Our target is Inh, a protease inhibitor from Sulfitobacter litoralis, of which this sequence may be a single domain: MKARVLKISLALALFAPVAAAAQSTTTTGDLSGTYHSVGMSCLKEKAGEAGGPVLIEPAGLKLAGLDCKFGGISSLARMSAVLIDASCMISGVPRTTRLFINQSPEGVTIVSRELGTFVLEKCG

We start from a 66-residue helical minibinder: MSEEEKIARLVFLFIQMGLSAEEIIKVLLALGFSEENIKKYLKEEYGVTDEEFEKMIKAVREAEEN

This is the structural model for those sequences.
């Protein structure tokens, strides 16, 4: 039997009143920093290299051999998250990808349909 | 990895992050997954009806227009 209880819970969440408290808007500036996966280097000079950290800046990021420039950016309400149209240089060839970046107290999660999922911790 | 497997893994991850069904649909569409494949997965694995999906997709479209 399918989990209709989960479906009902999702529907109830859709009808819950939104709190009147101010909602923060996450920017790529708020996401800026140096991040790494467990066991990987936090040395900034290694940013973008294999085994080096991920560097997020307001206008772009360096990730696992990629150098990406941000285009269109959309914030997600209720979350410390953004959706980004990015242009990444891969071996000198520009490619467009879309990124979802979610901020947590410990770091960020970066999701790309093409590049996969990166669960990262803040360096330092 | 097939598109269906990618959707399955991401839906699981997004549920753990606390995204609502509408937020999950919005992010998957933005990441480039097809509406048809998202609908199929939600119907098959979570029992979402066509009517429920249509309501959610309308809400997502209206939020994007504003």
């Amino acid at each position: 039997m399918k989990a209709r209880v989960l479906k009902i819970s999702l529907a109830l969440a859709l009808f819950a009143p939104v709190a009147a408290a101010a909602q923060s808007t996450t920017t790529t500036g708020d996401l800026s920093g140096t991040y790494h996966s467990v066991g990987m280097s936090c040395l900034k000079e290694k940013a973008g290299e294999a085994g080096g950290p991920v560097l997020i800046e307001p206008a772009g990021l360096k990730l696992a051999g990629l150098d990406c420039k941000f285009g269109g950016i959309s914030s997600l309400a209720r979350m410390s998250a953004v959706l980004i149209d990015a242009s990444c240089m891969i071996s000198g060839v520009p490619r467009t990808t879309r990124l979802f970046i979610n901020q947590s107290p410990e770091g960020v999660t970066i999701v790309s349909r093409e590049l996969g999922t990166f669960v990262l911790e803040k360096c330092g | 990895m097939s598109e269906e497997e990618k959707i399955a893994r991401l839906v699981f991850l997004f549920i753990q992050m606390g995204l609502s069904a509408e937020e999950i649909i919005k992010v998957l569409l933005a990441l480039g997954f097809s509406e048809e494949n998202i609908k199929k997965y939600l119907k098959e694995e979570y029992g979402v009806t066509d009517e429920e999906f249509e309501k959610m997709i309308k809400a997502v479209r209206e939020a994007e227009e504003n």

The site lies mainly on the target's strands, where Leu83, Phe100 and Val111 offer nonpolar surface beside polar Asn102 and Thr109 and charged Arg98. Neighbouring loops contribute Met79 and Arg113. Every structure and binding effect here is computed, and only experiments could confirm them. Each variant is built on, and compared with, the best design so far, which we call the template. Mutations are always in the binder.

We begin with Met17Lys, and the resulting binder is predicted to hold the target about as tightly as the template. Met17, on the first helix, lies against the target's Phe100, Asn102 and Thr109. Lysine hydrogen-bonds to the latter two but lets go of Phe100, so polar gain may cancel nonpolar loss. We keep the template.

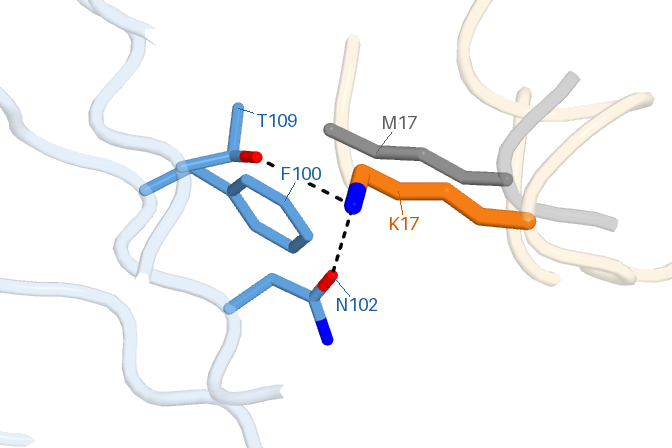
Met17Lys beside the target's Phe100, Asn102 and Thr109, with the old side chain gray, the new one orange and target residues blue. The close-ups each come from a single predicted structure, whose polar contacts are dashed; the description keeps to bonds found in a majority of the models.

For Leu10Phe, Val27Leu and Glu64Leu together, the model gives severely impaired binding. On the first helix, the new phenylalanine reaches beyond the target's Val111 to Ser112 and Arg113. On the second, Leu27 keeps the target's Phe100 but loses Leu76, while position 64 makes no lasting contact either way. The binder shifts, perhaps because the larger side chains crowd the interface, though we cannot single one out.

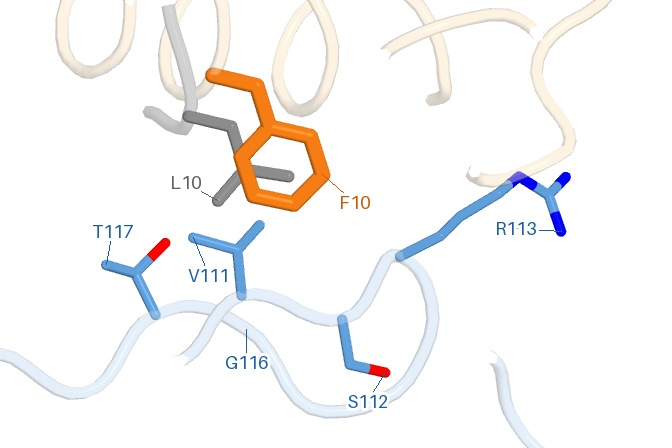
Leu10Phe with the target's Val111, Ser112, Arg113, Gly116 and Thr117.

Phe14Leu is predicted to be strongly affinity-reducing. Both side chains at this first-helix position touch the target's Phe100, but the binder moves and its Leu31 comes onto that ring too. Leucine is just as greasy, so what is missing may be the broad, flat aromatic face.

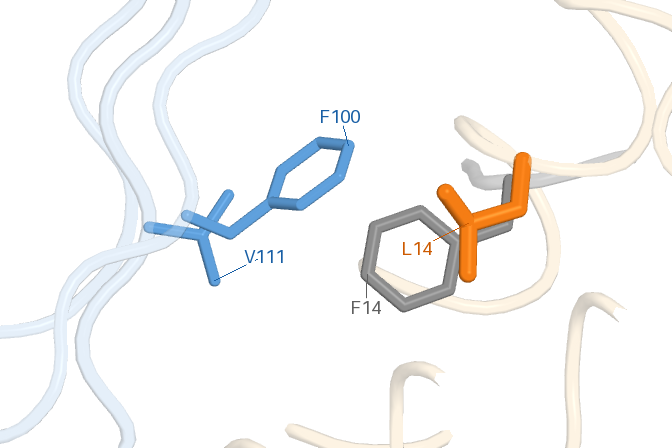
Phe14Leu with the target's Phe100 and Val111.

Next is Leu19Phe, which makes a tighter predicted binder than the template. From the loop between the first two helices, leucine reaches only the target's Met79, whereas phenylalanine spans Met79 and Phe100. The binder's Glu23 and Val27 also gain Met79, and its Leu31 gains Phe100, while its Met17 loses that ring. The larger side chain plausibly completes a hydrophobic cluster, and this becomes our template.

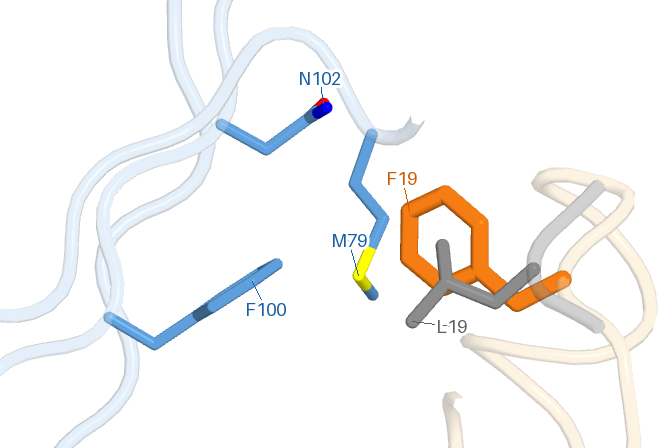
Leu19Phe with the target's Met79, Phe100 and Asn102.

With Phe14Tyr, modelled binding is badly impaired. The ring still meets the target's Phe100, but the pose changes. Tyrosine adds only a hydroxyl, which may be hard to accommodate in such nonpolar surroundings. Being aromatic is apparently not enough.

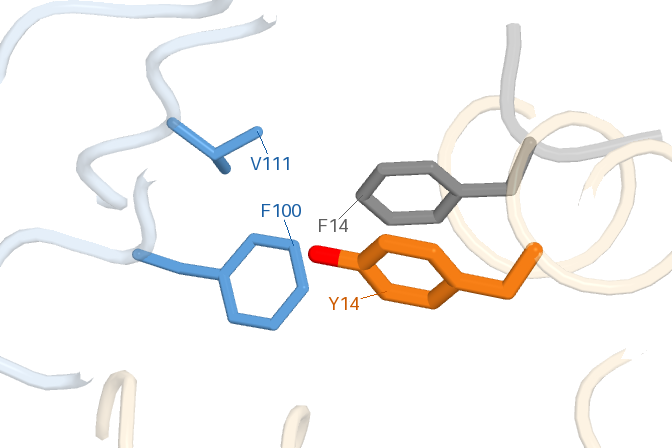
Phe14Tyr with the target's Phe100 and Val111.

The combination of Met17Lys, Tyr46Glu and Gly47Trp comes out as roughly affinity-neutral in the prediction. Lys17 again hydrogen-bonds to the target's Asn102 and Thr109. Tyr46, on the third helix, only grazes the target's Arg4 and Ile8, and neither Glu46 nor the loop residue Trp47 finds a steady partner. The binder shifts, and opposing effects could be hiding here. The template stands.

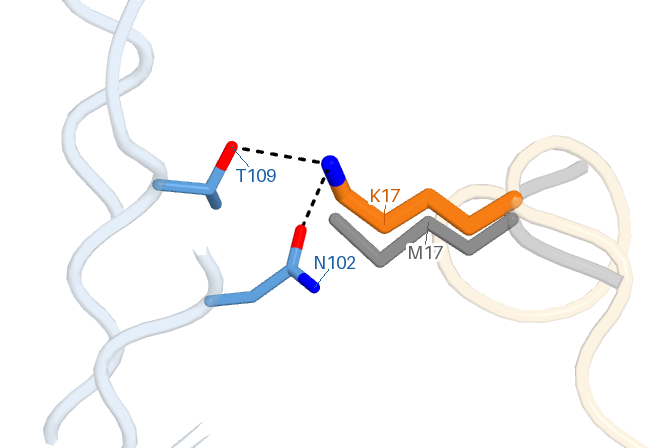
Met17Lys, from the combined variant, with the target's Asn102 and Thr109.

Now we evaluate Met17Lys alone on the template carrying Phe19, and the binder is predicted to be tighter. With a shift in pose, lysine keeps methionine's packing against the target's Asn102 and Thr109 and adds hydrogen bonds to both. Why the difference from our first attempt? Met17 no longer touches the target's Phe100, so replacing it probably sacrifices less. This also suggests that the mutations at 46 and 47 together offset a gain. Lys17 joins the template.

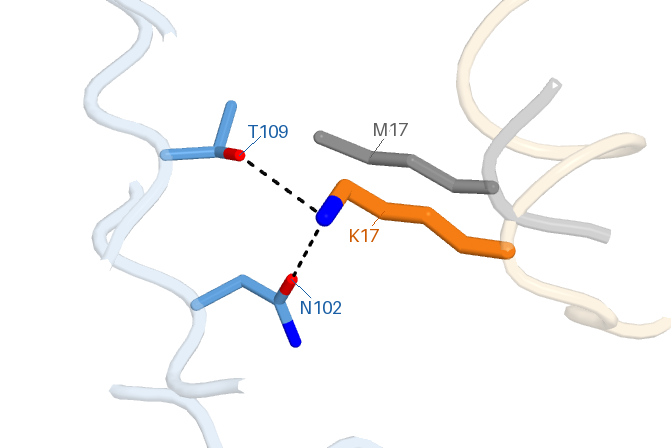
Met17Lys with the target's Asn102 and Thr109.

For Phe14Tyr, Ala30Arg and Leu31Ile, the computed result is greatly weakened binding. Tyr14 touches the target's Phe100 and Asn102. On the second helix, Arg30 keeps alanine's contacts but brings positive charge near the target's Arg98, and Ile31 only brushes the surface where leucine sat against Leu99, Phe100 and Val111. As the binder moves, its Lys17 loses Thr109 and its Phe19 loses Phe100. Tyr14 was costly alone, so we cannot say what the others add.

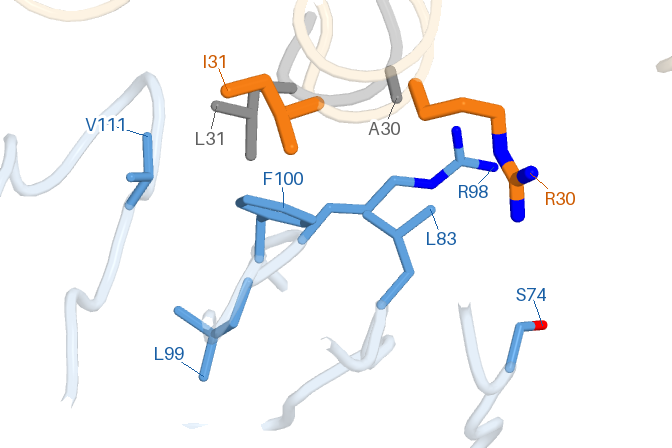
Leu31Ile and Ala30Arg with the target's Leu83, Arg98, Leu99, Phe100 and Val111.

Val27Leu, Ala30Lys and Tyr46Phe are together predicted to reduce affinity sharply. Leu27 retains the target's Met79 and Phe100, Lys30 retains Leu83 and Arg98, and position 46 moves from the target's Leu10 to its Leu14. In the shifted pose, the binder's Ala21 gains the target's Phe15, but its Leu31 comes off Phe100 and Val111. Extra bulk on the second helix may be lifting it away, although no mutation is isolated.

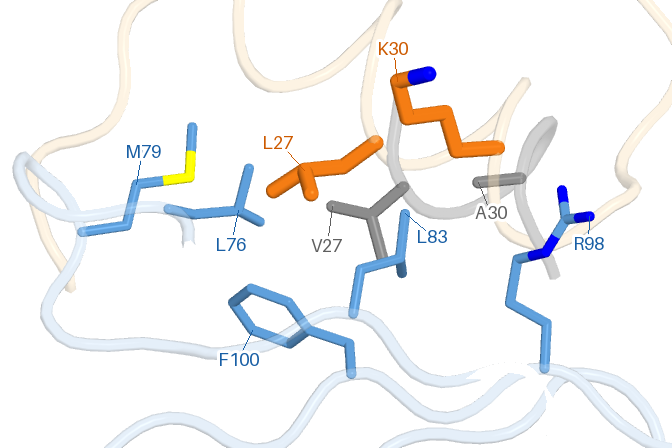
Val27Leu and Ala30Lys with the target's Leu76, Met79, Leu83, Arg98 and Phe100.

Under evaluation next is Phe14His, and it gives a far looser predicted binder. Histidine touches the target's Met79 as well as Phe100, and the displaced binder picks up contacts elsewhere, but its Lys17 loses Thr109 and its Phe19 loses Phe100. Taken with leucine and tyrosine, this suggests that position 14 needs a ring that is wholly nonpolar.

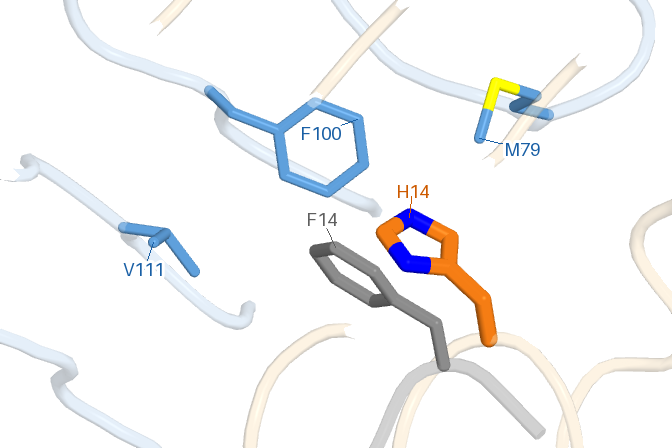
Phe14His with the target's Met79, Phe100 and Val111.

The model's answer for Ala30Leu is essentially unaltered binding. Like alanine, leucine rests on the target's Leu83 and hydrogen-bonds to Arg98 through the backbone, an interaction that needs no particular side chain. The binder's Leu31 also picks up Arg98. There seems to be room here but little reward, so alanine stays.

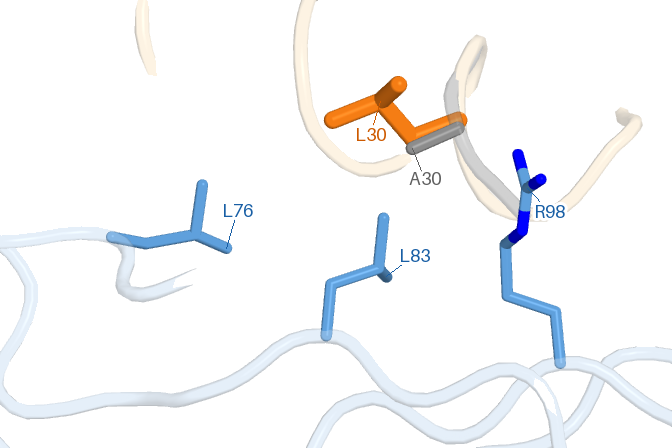
Ala30Leu with the target's Leu76, Leu83 and Arg98.

Leu13Tyr is computed to be heavily affinity-reducing. Leu13, on the first helix, hardly reaches the target's Thr109 and Thr117, while tyrosine hydrogen-bonds to Asn102 and Thr109. But those are the partners of the binder's Lys17, which loses Thr109 and its packing on Asn102 as the pose shifts. The new hydrogen bonds appear to compete with existing ones.

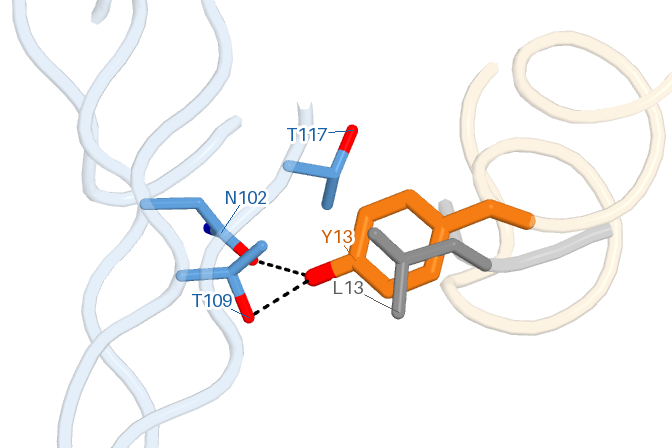
Leu13Tyr with the target's Asn102, Thr109 and Thr117.

We turn to Lys17Glu with Gly32Ala and Phe33Val, and the result is predicted to bind much more loosely. The binder adopts a different pose altogether, with Glu17 leaving the target's Asn102 and Thr109 for a salt bridge to Arg98. In the loop after the second helix, Phe33 had rested on the target's Arg113 and Gly32 had skimmed it, and neither replacement holds on. The salt bridge seems poor compensation, though the losses cannot be separated.

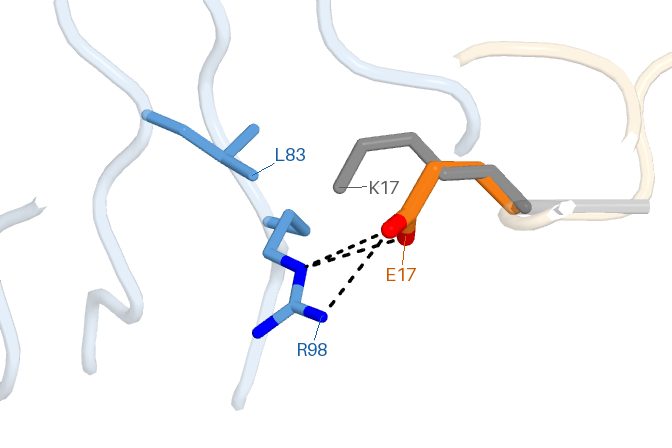
Lys17Glu with the target's Leu83 and Arg98, the old binder laid onto the new pose.

For Tyr46Phe alone, modelled binding is about unchanged. The ring trades the target's Leu10 for its Leu6, so the hydroxyl appears dispensable. That points toward the second-helix mutations in the earlier variant containing Phe46. We retain tyrosine.

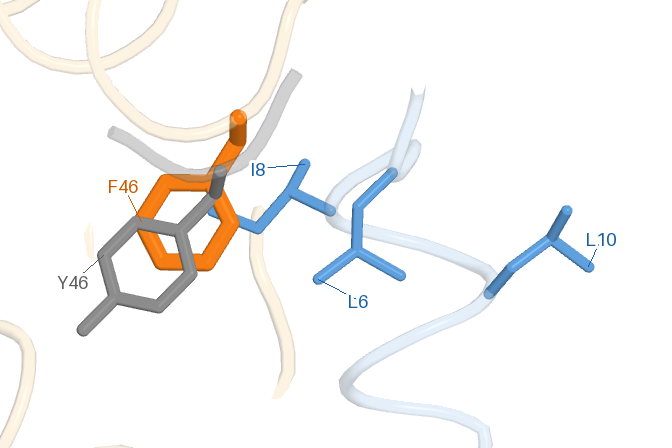
Tyr46Phe with the target's Leu6, Ile8 and Leu10.

Lys17Val is classed as strongly affinity-reducing by the prediction. Short, branched valine gives up the hydrogen bonds to the target's Asn102 and Thr109 and scarcely reaches Asn102. Methionine could at least lie against both, so length probably matters along with the polar tip.

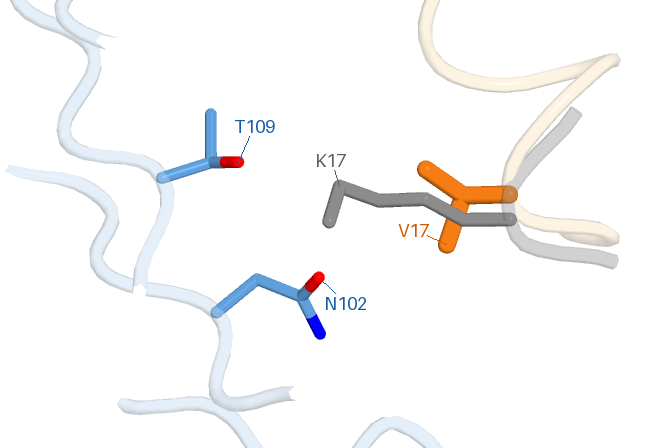
Lys17Val with the target's Asn102 and Thr109.

Now come Glu3Asp, Glu23Gln and Leu29Val, and this variant is a tighter predicted binder than the template. On the first helix, Asp3 preserves the salt bridge to the target's Arg113. On the second, Gln23 lies against the target's Met79 as glutamate did, and position 29 remains out of steady contact. These unchanged contacts do not explain the gain, and no single mutation can take the credit. All three enter the template.

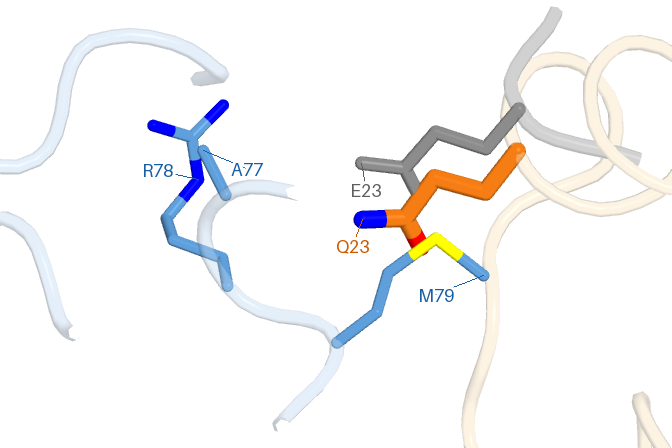
Glu23Gln with the target's Ala77, Arg78 and Met79.

With Ile57Leu, the model reports much the same binding. Neither side chain at this fourth-helix position has a lasting contact with the target, which fits the outcome, even though the pose shifts. Isoleucine stays.

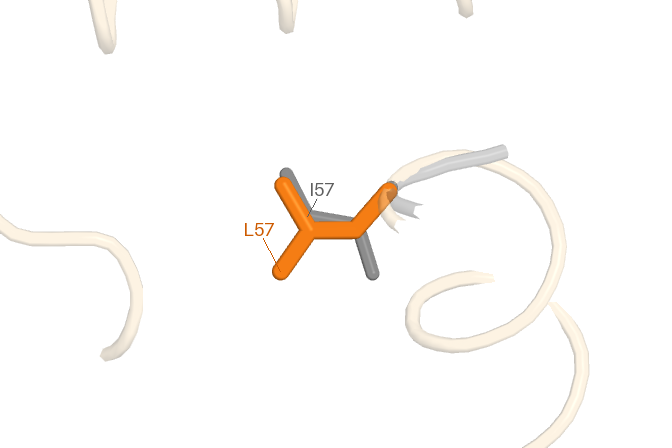
Ile57Leu, with no target residue close enough to be drawn.

Ala21Asn is predicted to be about affinity-neutral. Alanine, on the second helix, only glances off the target's Leu14, and asparagine makes no steady contact in the shifted pose. There was presumably little to lose, and we keep the template.

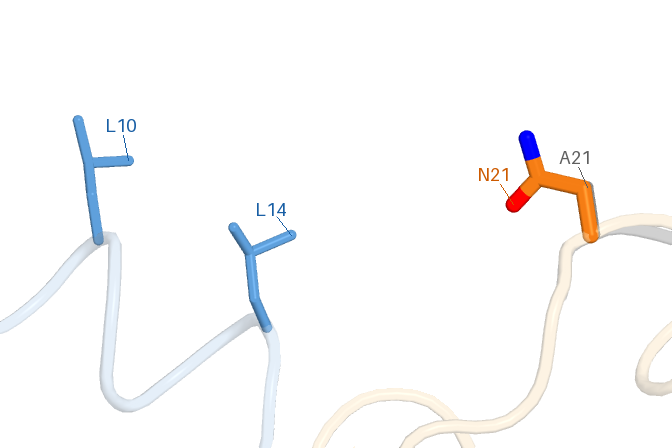
Ala21Asn with the target's Leu10 and Leu14.

Then we evaluate Phe19Leu, and the resulting binder is predicted to be far looser than the template. Leucine keeps the target's Met79 but no longer reaches Phe100. This reverses our earlier mutation and supports the idea that bridging those two residues matters. Phenylalanine stays.

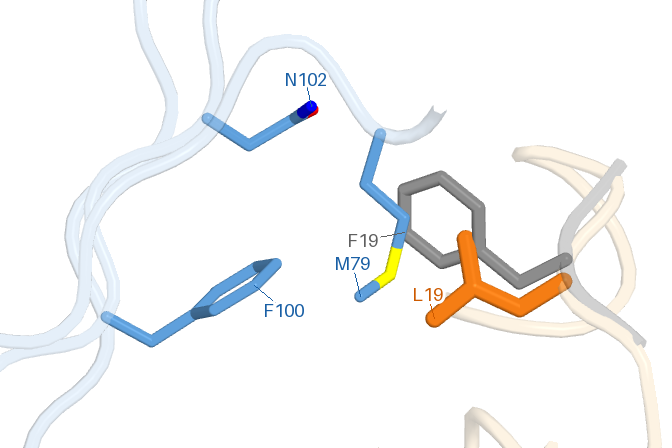
Phe19Leu with the target's Met79, Phe100 and Asn102.

The best design overall therefore carries Glu3Asp, Met17Lys, Leu19Phe, Glu23Gln and Leu29Val. It is predicted to bind far better than the starting design, with a confidently modelled interface.

Here is its sequence: MSDEEKIARLVFLFIQKGFSAEQIIKVLVALGFSEENIKKYLKEEYGVTDEEFEKMIKAVREAEEN

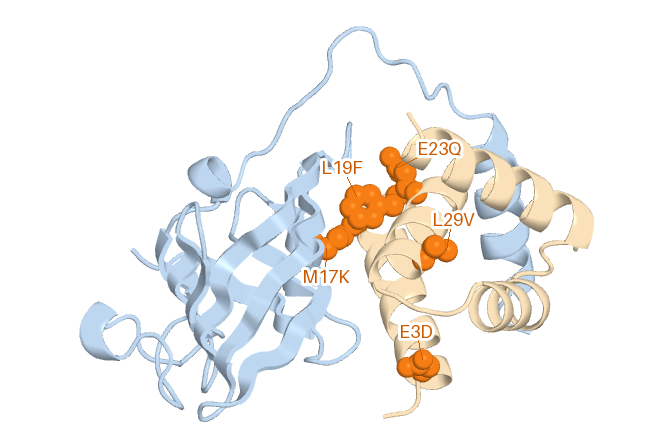
The final complex, with the target pale blue, the binder pale orange and side chains that differ from the start as orange spheres.

So what does this target want? The predictions favor a hydrophobic cluster around its Phe100, with phenylalanine at binder position 14 and another at 19 bridging to Met79. The binder's Val27 and Leu31 complete that cluster, and its Leu10 covers the target's Val111, though these were only changed in combinations. Once Phe19 is present, the predictions favor a long hydrogen-bond donor, lysine, at 17, facing the target's Asn102 and Thr109. Around the target's Arg113, the best design keeps an acid at 3, phenylalanine at 33 and a hydrogen bond from Lys6 to the target's backbone. Position 30 accepts alanine or leucine, and 21, 46 and 57 tolerate the single swaps we tried.

The predictions argue against leucine, tyrosine or histidine at 14, leucine at 19, valine at 17 and a competing tyrosine at 13. Less certainly, because they came with other mutations, they also discourage more bulk at 10 or 27, positive charge at 30, isoleucine at 31, an acid at 17 and losing the ring at 33.